User: The target is a cupin domain-containing protein from a Poribacteria bacterium, possibly just one domain of it: MAENLMEEAESAASGRASLTLARGHELTVVLVALKANNVLEEHPAPAAATVITLSGSIIFTTSADKITMEQGEGVAFTGDVLHSVYASEDSAFLVVIGGKQPG
The starting binder is a nanobody: EVQLVESGGGLVQAGGSLRLFCAASGFTVSDNDVAWLRQAPGKRREWVALIWDSGRLYYADSVKDRFTISRDNAKNTVSLQMNSLKPEDTAIYFCARQDDLGVDLWGQGTQVTVSS

Co-folded model of the target and the binder:
């Protein structure tokens, strides 16, 4: 699954491919493949979220932090936090997004 | 076809106001996250404002209390009201749609120039 997604990322202009593994009212899980030297551009988090590196090495960046995350390492952050992800090598990671809470 | 088209840009004096419009086609603004970003010459593109599909709002600190994002579901548009404009607000303003991983659709941009 991750290897097929990486092949898809290799042929994409963005160097990225993703697959939604779960989508529910209270949880979304997305598998992302990102080719080396490509970036998931800075954007605000839709809700509280966690990023977990499954393979490779990524750099997770916010205004306050810059964290290198290798296999098995993860970070959690709240909604609205601007963040980006840079792949220093071919990488696969999970994005786990909590549900959007009313009010 | 799926697209975003910006309008309302122009030249305005510092302290003035301007309203930008973003018309969406091929999807419904109320069901999507829609944002304004801007890029000044020689600088990186930065987030300005976002309206989530839920109606929740996000603003960059630099524009908070001066800019207001809103949507008109009947016209399928998102707008950005910009008040108390400063020369540093000069930029190309882009309408964008995002998914869970960031922007997946860009408009072509509209120029805003604030003269001192």
């Amino acid at each position: 699954m991750a290897e097929n997604l990486m092949e898809e990322a290799e042929s994409a202009a963005s160097g990225r491919a993703s697959l939604t593994l779960a989508r529910g009212h209270e949880l979304t899980v997305v598998l992302v493949a990102l080719k080396a030297n490509n970036v998931l551009e800075e954007h605000p988090a839709p809700a509280a979220a966690t990023v977990i590196t499954l393979s490779g090495s990524i750099i997770f960046t916010t205004s306050a932090d810059k964290i290198t995350m290798e296999q098995g390492e993860g970070v959690a952050f709240t909604g609205d936090v601007l963040h980006s992800v840079y792949a220093s090598e071919d990488s696969a990671f999970l994005v786990v997004i909590g549900g959007k809470q009313p009010g | 076809e799926v697209q975003l088209v910006e309008s309302g840009g122009g030249l305005v004096q510092a302290g003035g106001s301007l309203r930008l419009f973003c018309a969406a086609s091929g999807f419904t603004v109320s069901d999507n996250d829609v944002a304004w970003l801007r890029q000044a010459p020689g600088k990186r593109r930065e987030w300005v404002a976002l309206i989530w599909d839920s109606g929740r709002l996000y603003y960059a600190d630099s524009v908070k209390d001066r800019f207001t994002i809103s949507r008109d579901n009947a016209k399928n548009t998102v707008s950005l009201q910009m008040n108390s404009l400063k020369p540093e607000d000069t930029a190309i303003y882009f309408c964008a749609r995002q998914d869970d991983l960031g922007v997946d659709l860009w408009g072509q941009g509209t120029q805003v120039t604030v003269s001192s």
Where does it sit?

Model: Every structure and binding outcome here is a computed prediction, with no measurement behind it. Numbering runs sequentially along each chain, with no antibody scheme.

The binder's framework W47 and CDR2 residues W52, R56 and Y58 cover the target's E42 to P46 stretch and nearby D80 and L82. In CDR3, D100 forms a salt bridge with target R23, while L101 lies against target V32, L40 and V95. Binder D33, in CDR1, and D53, in CDR2, both pair with target K100. This design begins as the current lead, and all mutations are in the binder.

User: What happens with D to S at position 33 and Y to D at position 58?

Model: Predicted affinity falls. The candidate gives up the salt bridge to target K100 and the ring lying against target D80 and L82, and it has no reliable pose. An aspartate near D80 might be repelled, but the two effects cannot be separated.

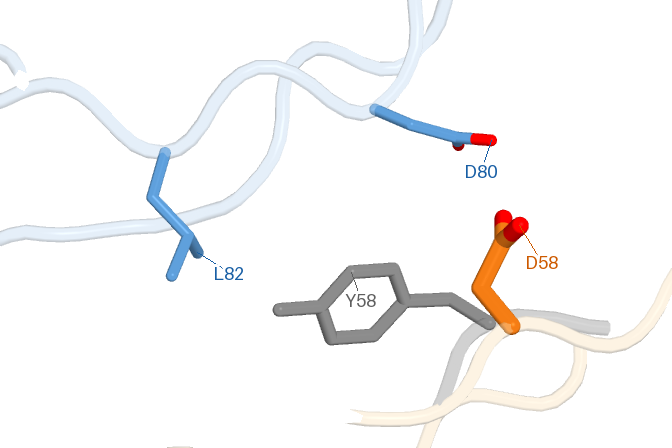
Y to D at position 58 by target D80 and L82, with the variant laid onto the earlier pose (old side chain gray, new orange, target blue). Each close-up shows one of several predicted models, with close polar atoms joined by dashes; a bond that most other predictions lack is treated as absent in the text.

User: And L to K at position 50?

Model: It scores below the current lead. This CDR2 leucine only grazes target P44, yet with lysine the placement becomes uncertain. So faint a contact explains little, though burying a charge could be costly.

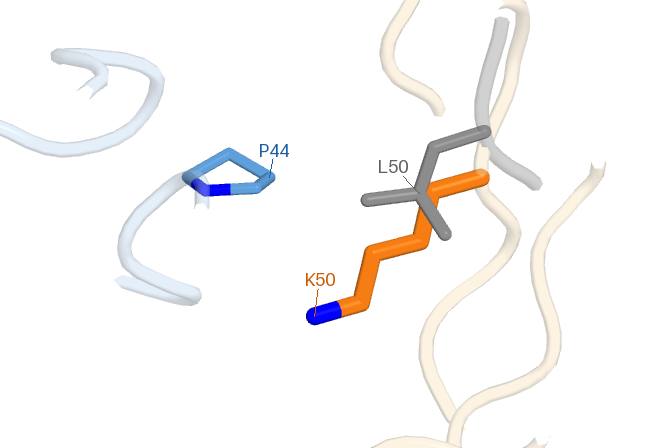
L to K at position 50, beside target P44.

User: How about Q to K at position 98 with L to Q at position 101?

Model: The pair underperforms in silico and yields no dependable pose. Q98, in CDR3, merely brushes target H43 and P44, whereas L101 occupies a hydrophobic patch. Polar glutamine plausibly suits that patch poorly, although neither mutation is isolated.

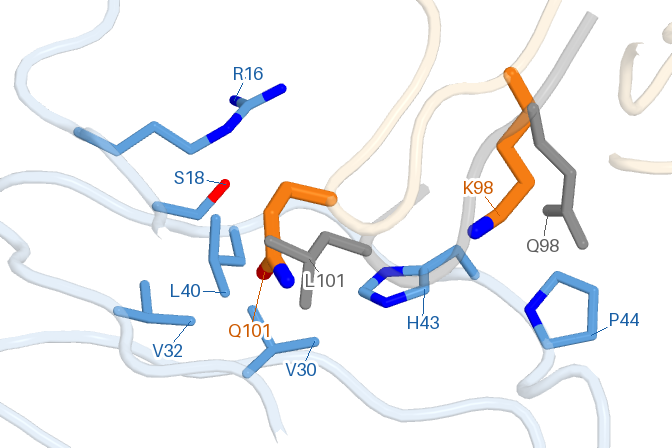
Q to K at position 98 and L to Q at position 101, with target V32, L40, H43 and P44.

User: What about G to L at position 102?

Model: Predicted affinity holds about level. The CDR3 glycine hardly reaches target H43, while leucine rests against target R16 and L40. Other contacts shift: binder S54 gains a hydrogen bond to target K100, but D53 loses its salt bridge there. Gains and losses may cancel, and the mutation is not kept.

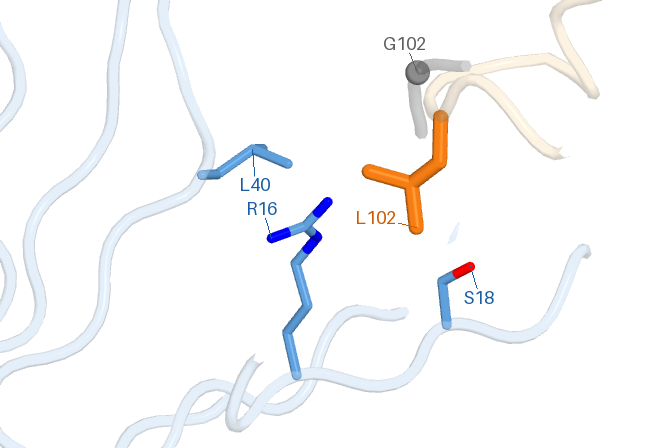
G to L at position 102 near target R16 and L40, with the old binder laid onto the new pose.

User: Suppose we take R to A at position 56 and D to S at position 100?

Model: Predicted affinity drops. The salt bridges to target D80 and R23 are both removed, along with R56's hydrogen bond to the target P46 backbone, and the pose is unresolved. Either mutation could be responsible.

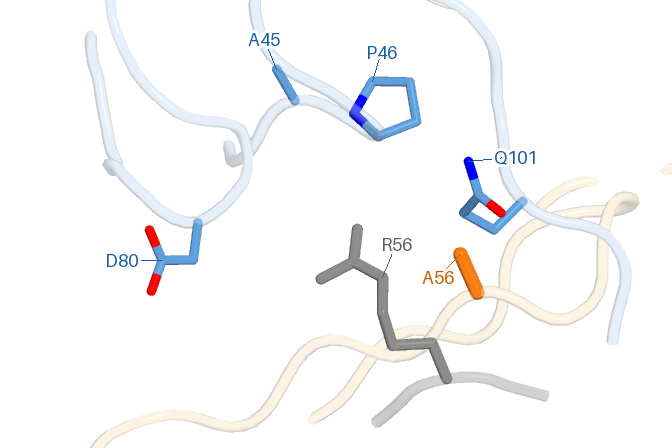
R to A at position 56, with target P46 and D80.

User: And G to A at position 102?

Model: It scores about even with the current lead, which stays. Alanine only skims target R16 and L40. Binder Y58 gains contact with target P44, while D33 loses its salt bridge, among other shifts with little net effect.

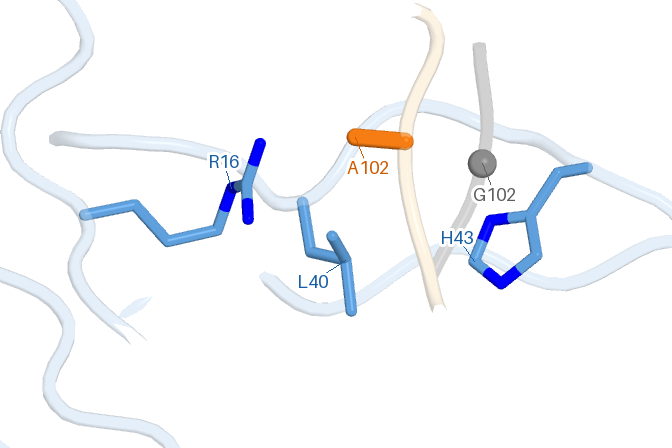
G to A at position 102, with target R16, L40 and H43.

User: What does W to Y at position 52 do alongside Q to K at position 98?

Model: The candidate outperforms the current lead in silico and replaces it. Tryptophan lies across target P44, A45 and P46; tyrosine keeps the P46 contact and hydrogen-bonds to the A45 backbone. Lysine reaches further than glutamine, settling against target H43 and P44 and bonding to the P44 backbone. Both new side chains suit exposed carbonyls, so neither gets sole credit.

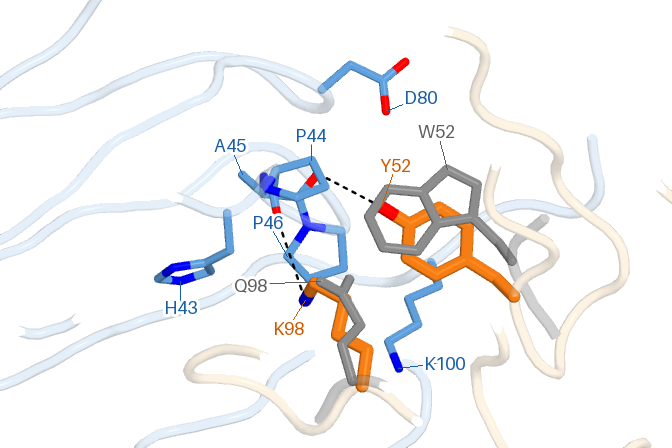
W to Y at position 52 and Q to K at position 98, along target H43 to P46.

User: How does D to W at position 33 fare?

Model: Predicted affinity rises sharply, making this the current lead. The salt bridge to target K100 gives way to an indole against target P46, and binder Y52 loses its bond to target A45. Aromatic faces stack well on proline, which probably outweighs an exposed ion pair.

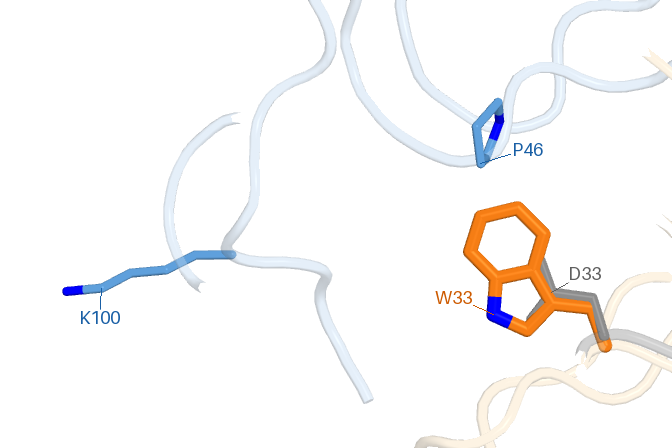
D to W at position 33, with target P46 and K100.

User: And Y to S at position 52?

Model: It scores far below the current lead. Serine cannot replace the ring against target P46, and no convincing pose emerges. Since it retains a hydroxyl, the ring is likely what matters.

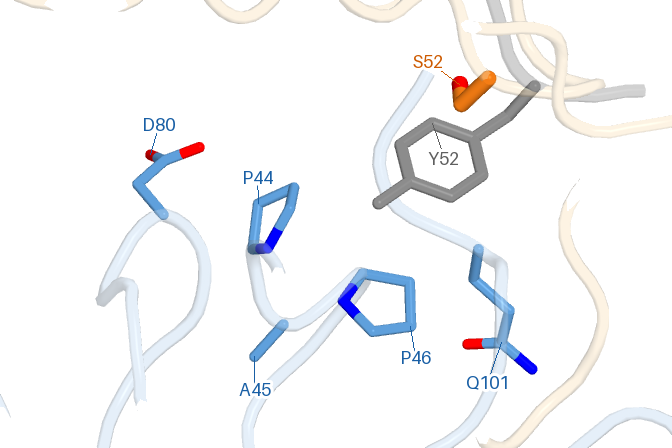
Y to S at position 52, near target P44, A45 and P46.

User: What about W to M at position 33?

Model: Predicted affinity falls steeply. Where tryptophan meets target P46, methionine makes no lasting contact. Hydrophobicity alone seems insufficient without a broad, rigid face.

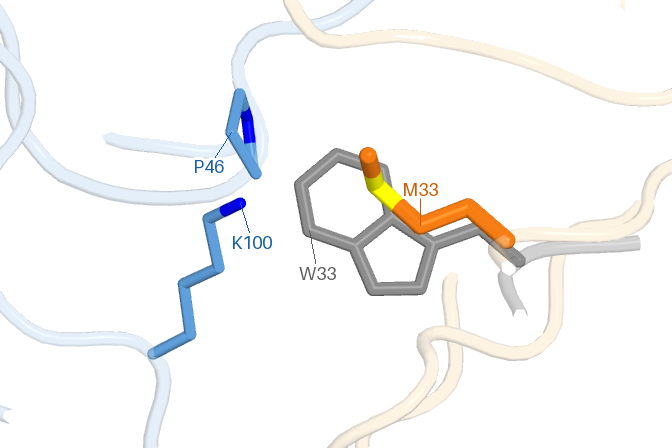
W to M at position 33, with target P46 and K100.

User: How about R to T at position 56 with Y to R at position 58?

Model: Together they underperform badly in silico. In the current lead, R56 engages target P46, D80 and P102, and Y58 lies against target P44 and D80. The candidate has no trustworthy placement, so an arginine at 58 apparently cannot make up for the combined loss.

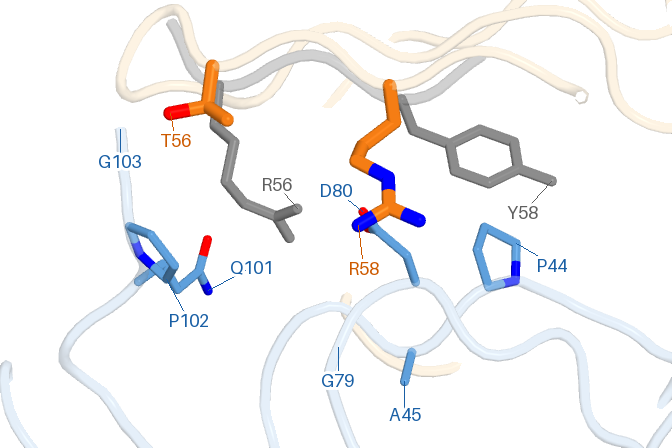
R to T at position 56 and Y to R at position 58 near target P44, D80 and P102, with the variant laid onto the earlier pose.

User: And Y to N at position 58, alone?

Model: Predicted affinity drops a long way, and the pose is uncertain. A small amide probably cannot cover target P44 and D80 as the ring does. This isolates position 58 and fits both earlier paired mutations there.

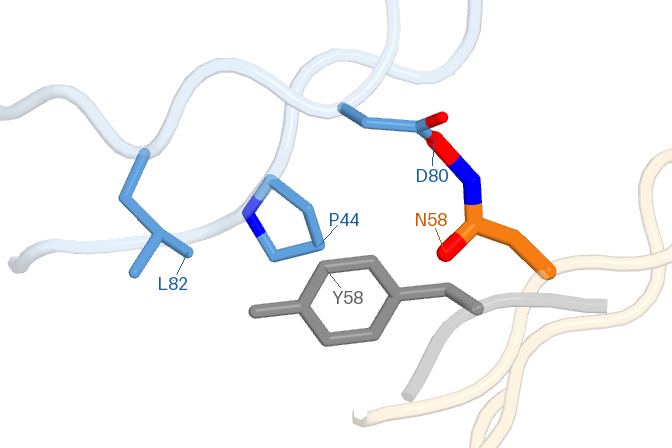
Y to N at position 58, with target P44, D80 and L82.

User: What happens with K to N at position 98?

Model: The candidate scores below the current lead. Lysine's contacts with target H43 and P44 vanish, and the shorter asparagine finds no stable partner. A backbone hydrogen bond to H43 also shifts from binder L101 to D100. Lysine's reach appears useful in its own right.

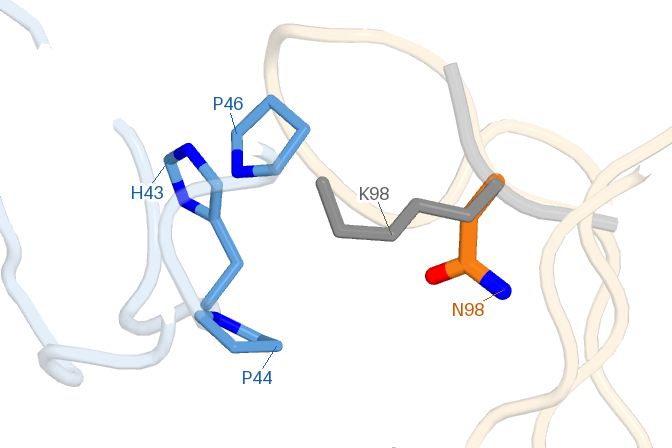
K to N at position 98, with target H43, P44 and P46.

User: And R to K at position 56?

Model: Predicted affinity falls sharply. Lysine keeps the bond to the target P46 backbone and the salt bridge to D80, losing only the contact with target P102. That hardly explains so large a drop; arginine's flat guanidinium group may simply fit better.

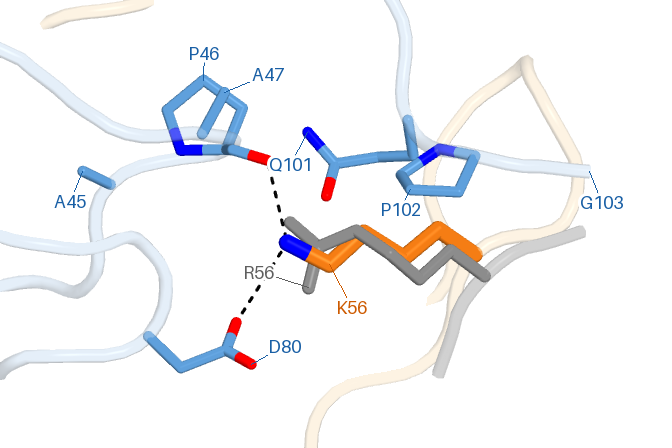
R to K at position 56, with target P46, D80 and P102.

User: What about D to N at position 100 with L to N at position 101?

Model: It underperforms heavily in silico, with no settled pose. One mutation removes the charge facing target R23, and the other puts an amide where leucine meets target V32 and L40. Either could hurt, and their shares are unknown.

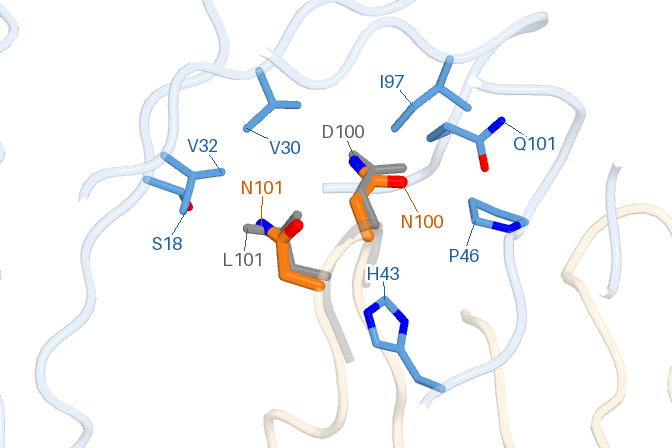
D to N at position 100 and L to N at position 101, with target V30, V32, H43 and I97.

User: How does L to I at position 101 compare?

Model: Predicted affinity is essentially unchanged, so leucine stays. Isoleucine preserves the contacts with target V32 and L40 and the backbone bond to H43. It also reaches target R16, and binder D100 meets target V30. The patch seems to accept either aliphatic shape.

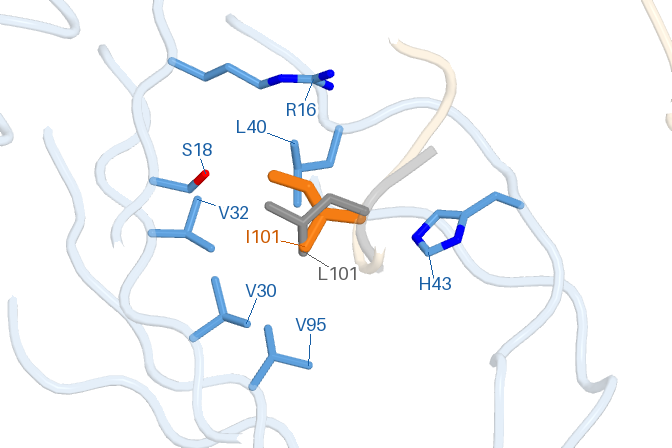
L to I at position 101, with target R16, V32, L40 and H43.

User: And G to S at position 102?

Model: It scores well below the current lead and cannot be placed reliably. Glycine's faint touch on target H43 does not explain this. Alanine and leucine are tolerated in the starting design, so the cause may be serine's polarity or the changed surroundings.

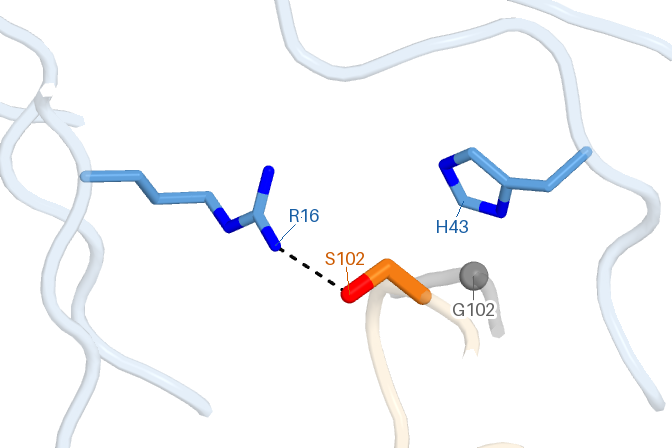
G to S at position 102, with target R16 and H43.

User: What does D to S at position 53 do?

Model: Predicted affinity rises, and this becomes the current lead. The aspartate by now has no steady partner, whereas serine hydrogen-bonds to the backbone of target G103. Binder W33 also gains contact with target P102 and G103, including a hydrogen bond. A small, neutral residue may let the target's C-terminal end lie closer.

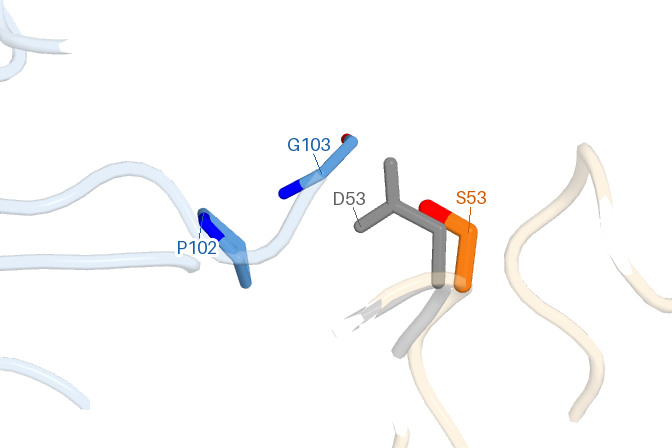
D to S at position 53, with target P102 and G103.

User: And G to L at position 102 in this background?

Model: The candidate underperforms by a wide margin in silico. Glycine still only brushes target H43, but leucine now leaves the pose in doubt. The same mutation is neutral in the starting design, so the intervening mutations may leave CDR3 less room to adjust.

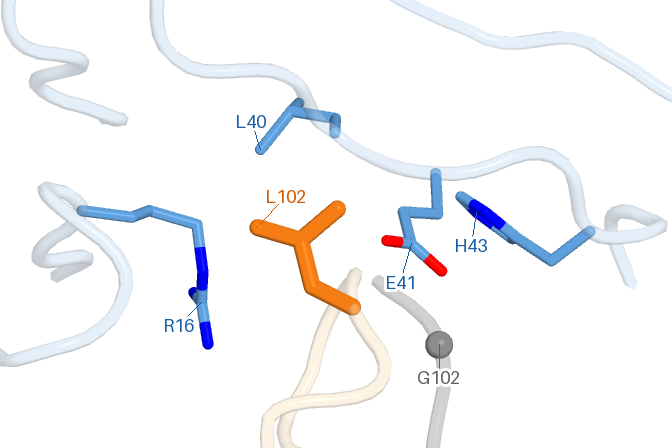
G to L at position 102, with target R16, L40, E41 and H43.

User: Which design comes out best overall?

Model: The one combining D to W at position 33, W to Y at position 52, D to S at position 53 and Q to K at position 98: EVQLVESGGGLVQAGGSLRLFCAASGFTVSDNWVAWLRQAPGKRREWVALIYSSGRLYYADSVKDRFTISRDNAKNTVSLQMNSLKPEDTAIYFCARKDDLGVDLWGQGTQVTVSS
It scores far above the start, with a confidently predicted interface.

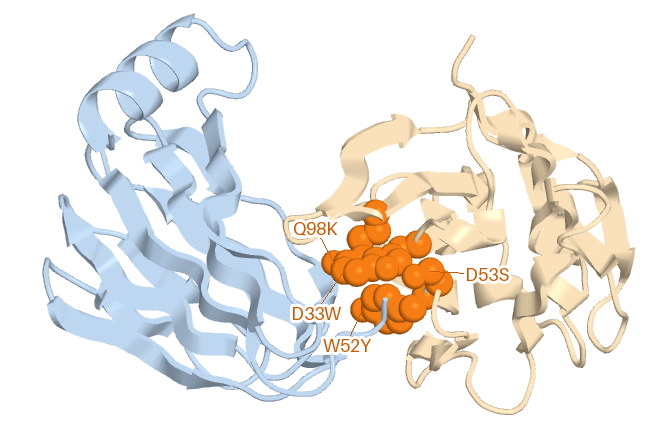
The final complex, with the target pale blue, the binder pale orange and side chains that differ from the start as orange spheres.

User: So what does this target want from a binder?

Model: The predictions favor aromatic rings around its prolines: binder W33 and Y52 against target P46 and P102, and Y58 against target P44. W47 also covers P44, though it is never varied. They favor hydrogen bonds to exposed target backbone, with K98 reaching P44, R56 reaching P46, and S53 and S54 meeting G103 and P102.

Arginine specifically is preferred at 56, opposite target D80. Binder D100 pairs with target R23, though its value is never tested alone, and leucine or isoleucine at 101 suits target V32 and L40.

The predictions argue against replacing the rings at 33, 52 or 58 with non-aromatic side chains, shortening K98 or putting lysine at 50, and probably against polar residues at 101. Once the other mutations are in place, they favor keeping glycine at binder position 102.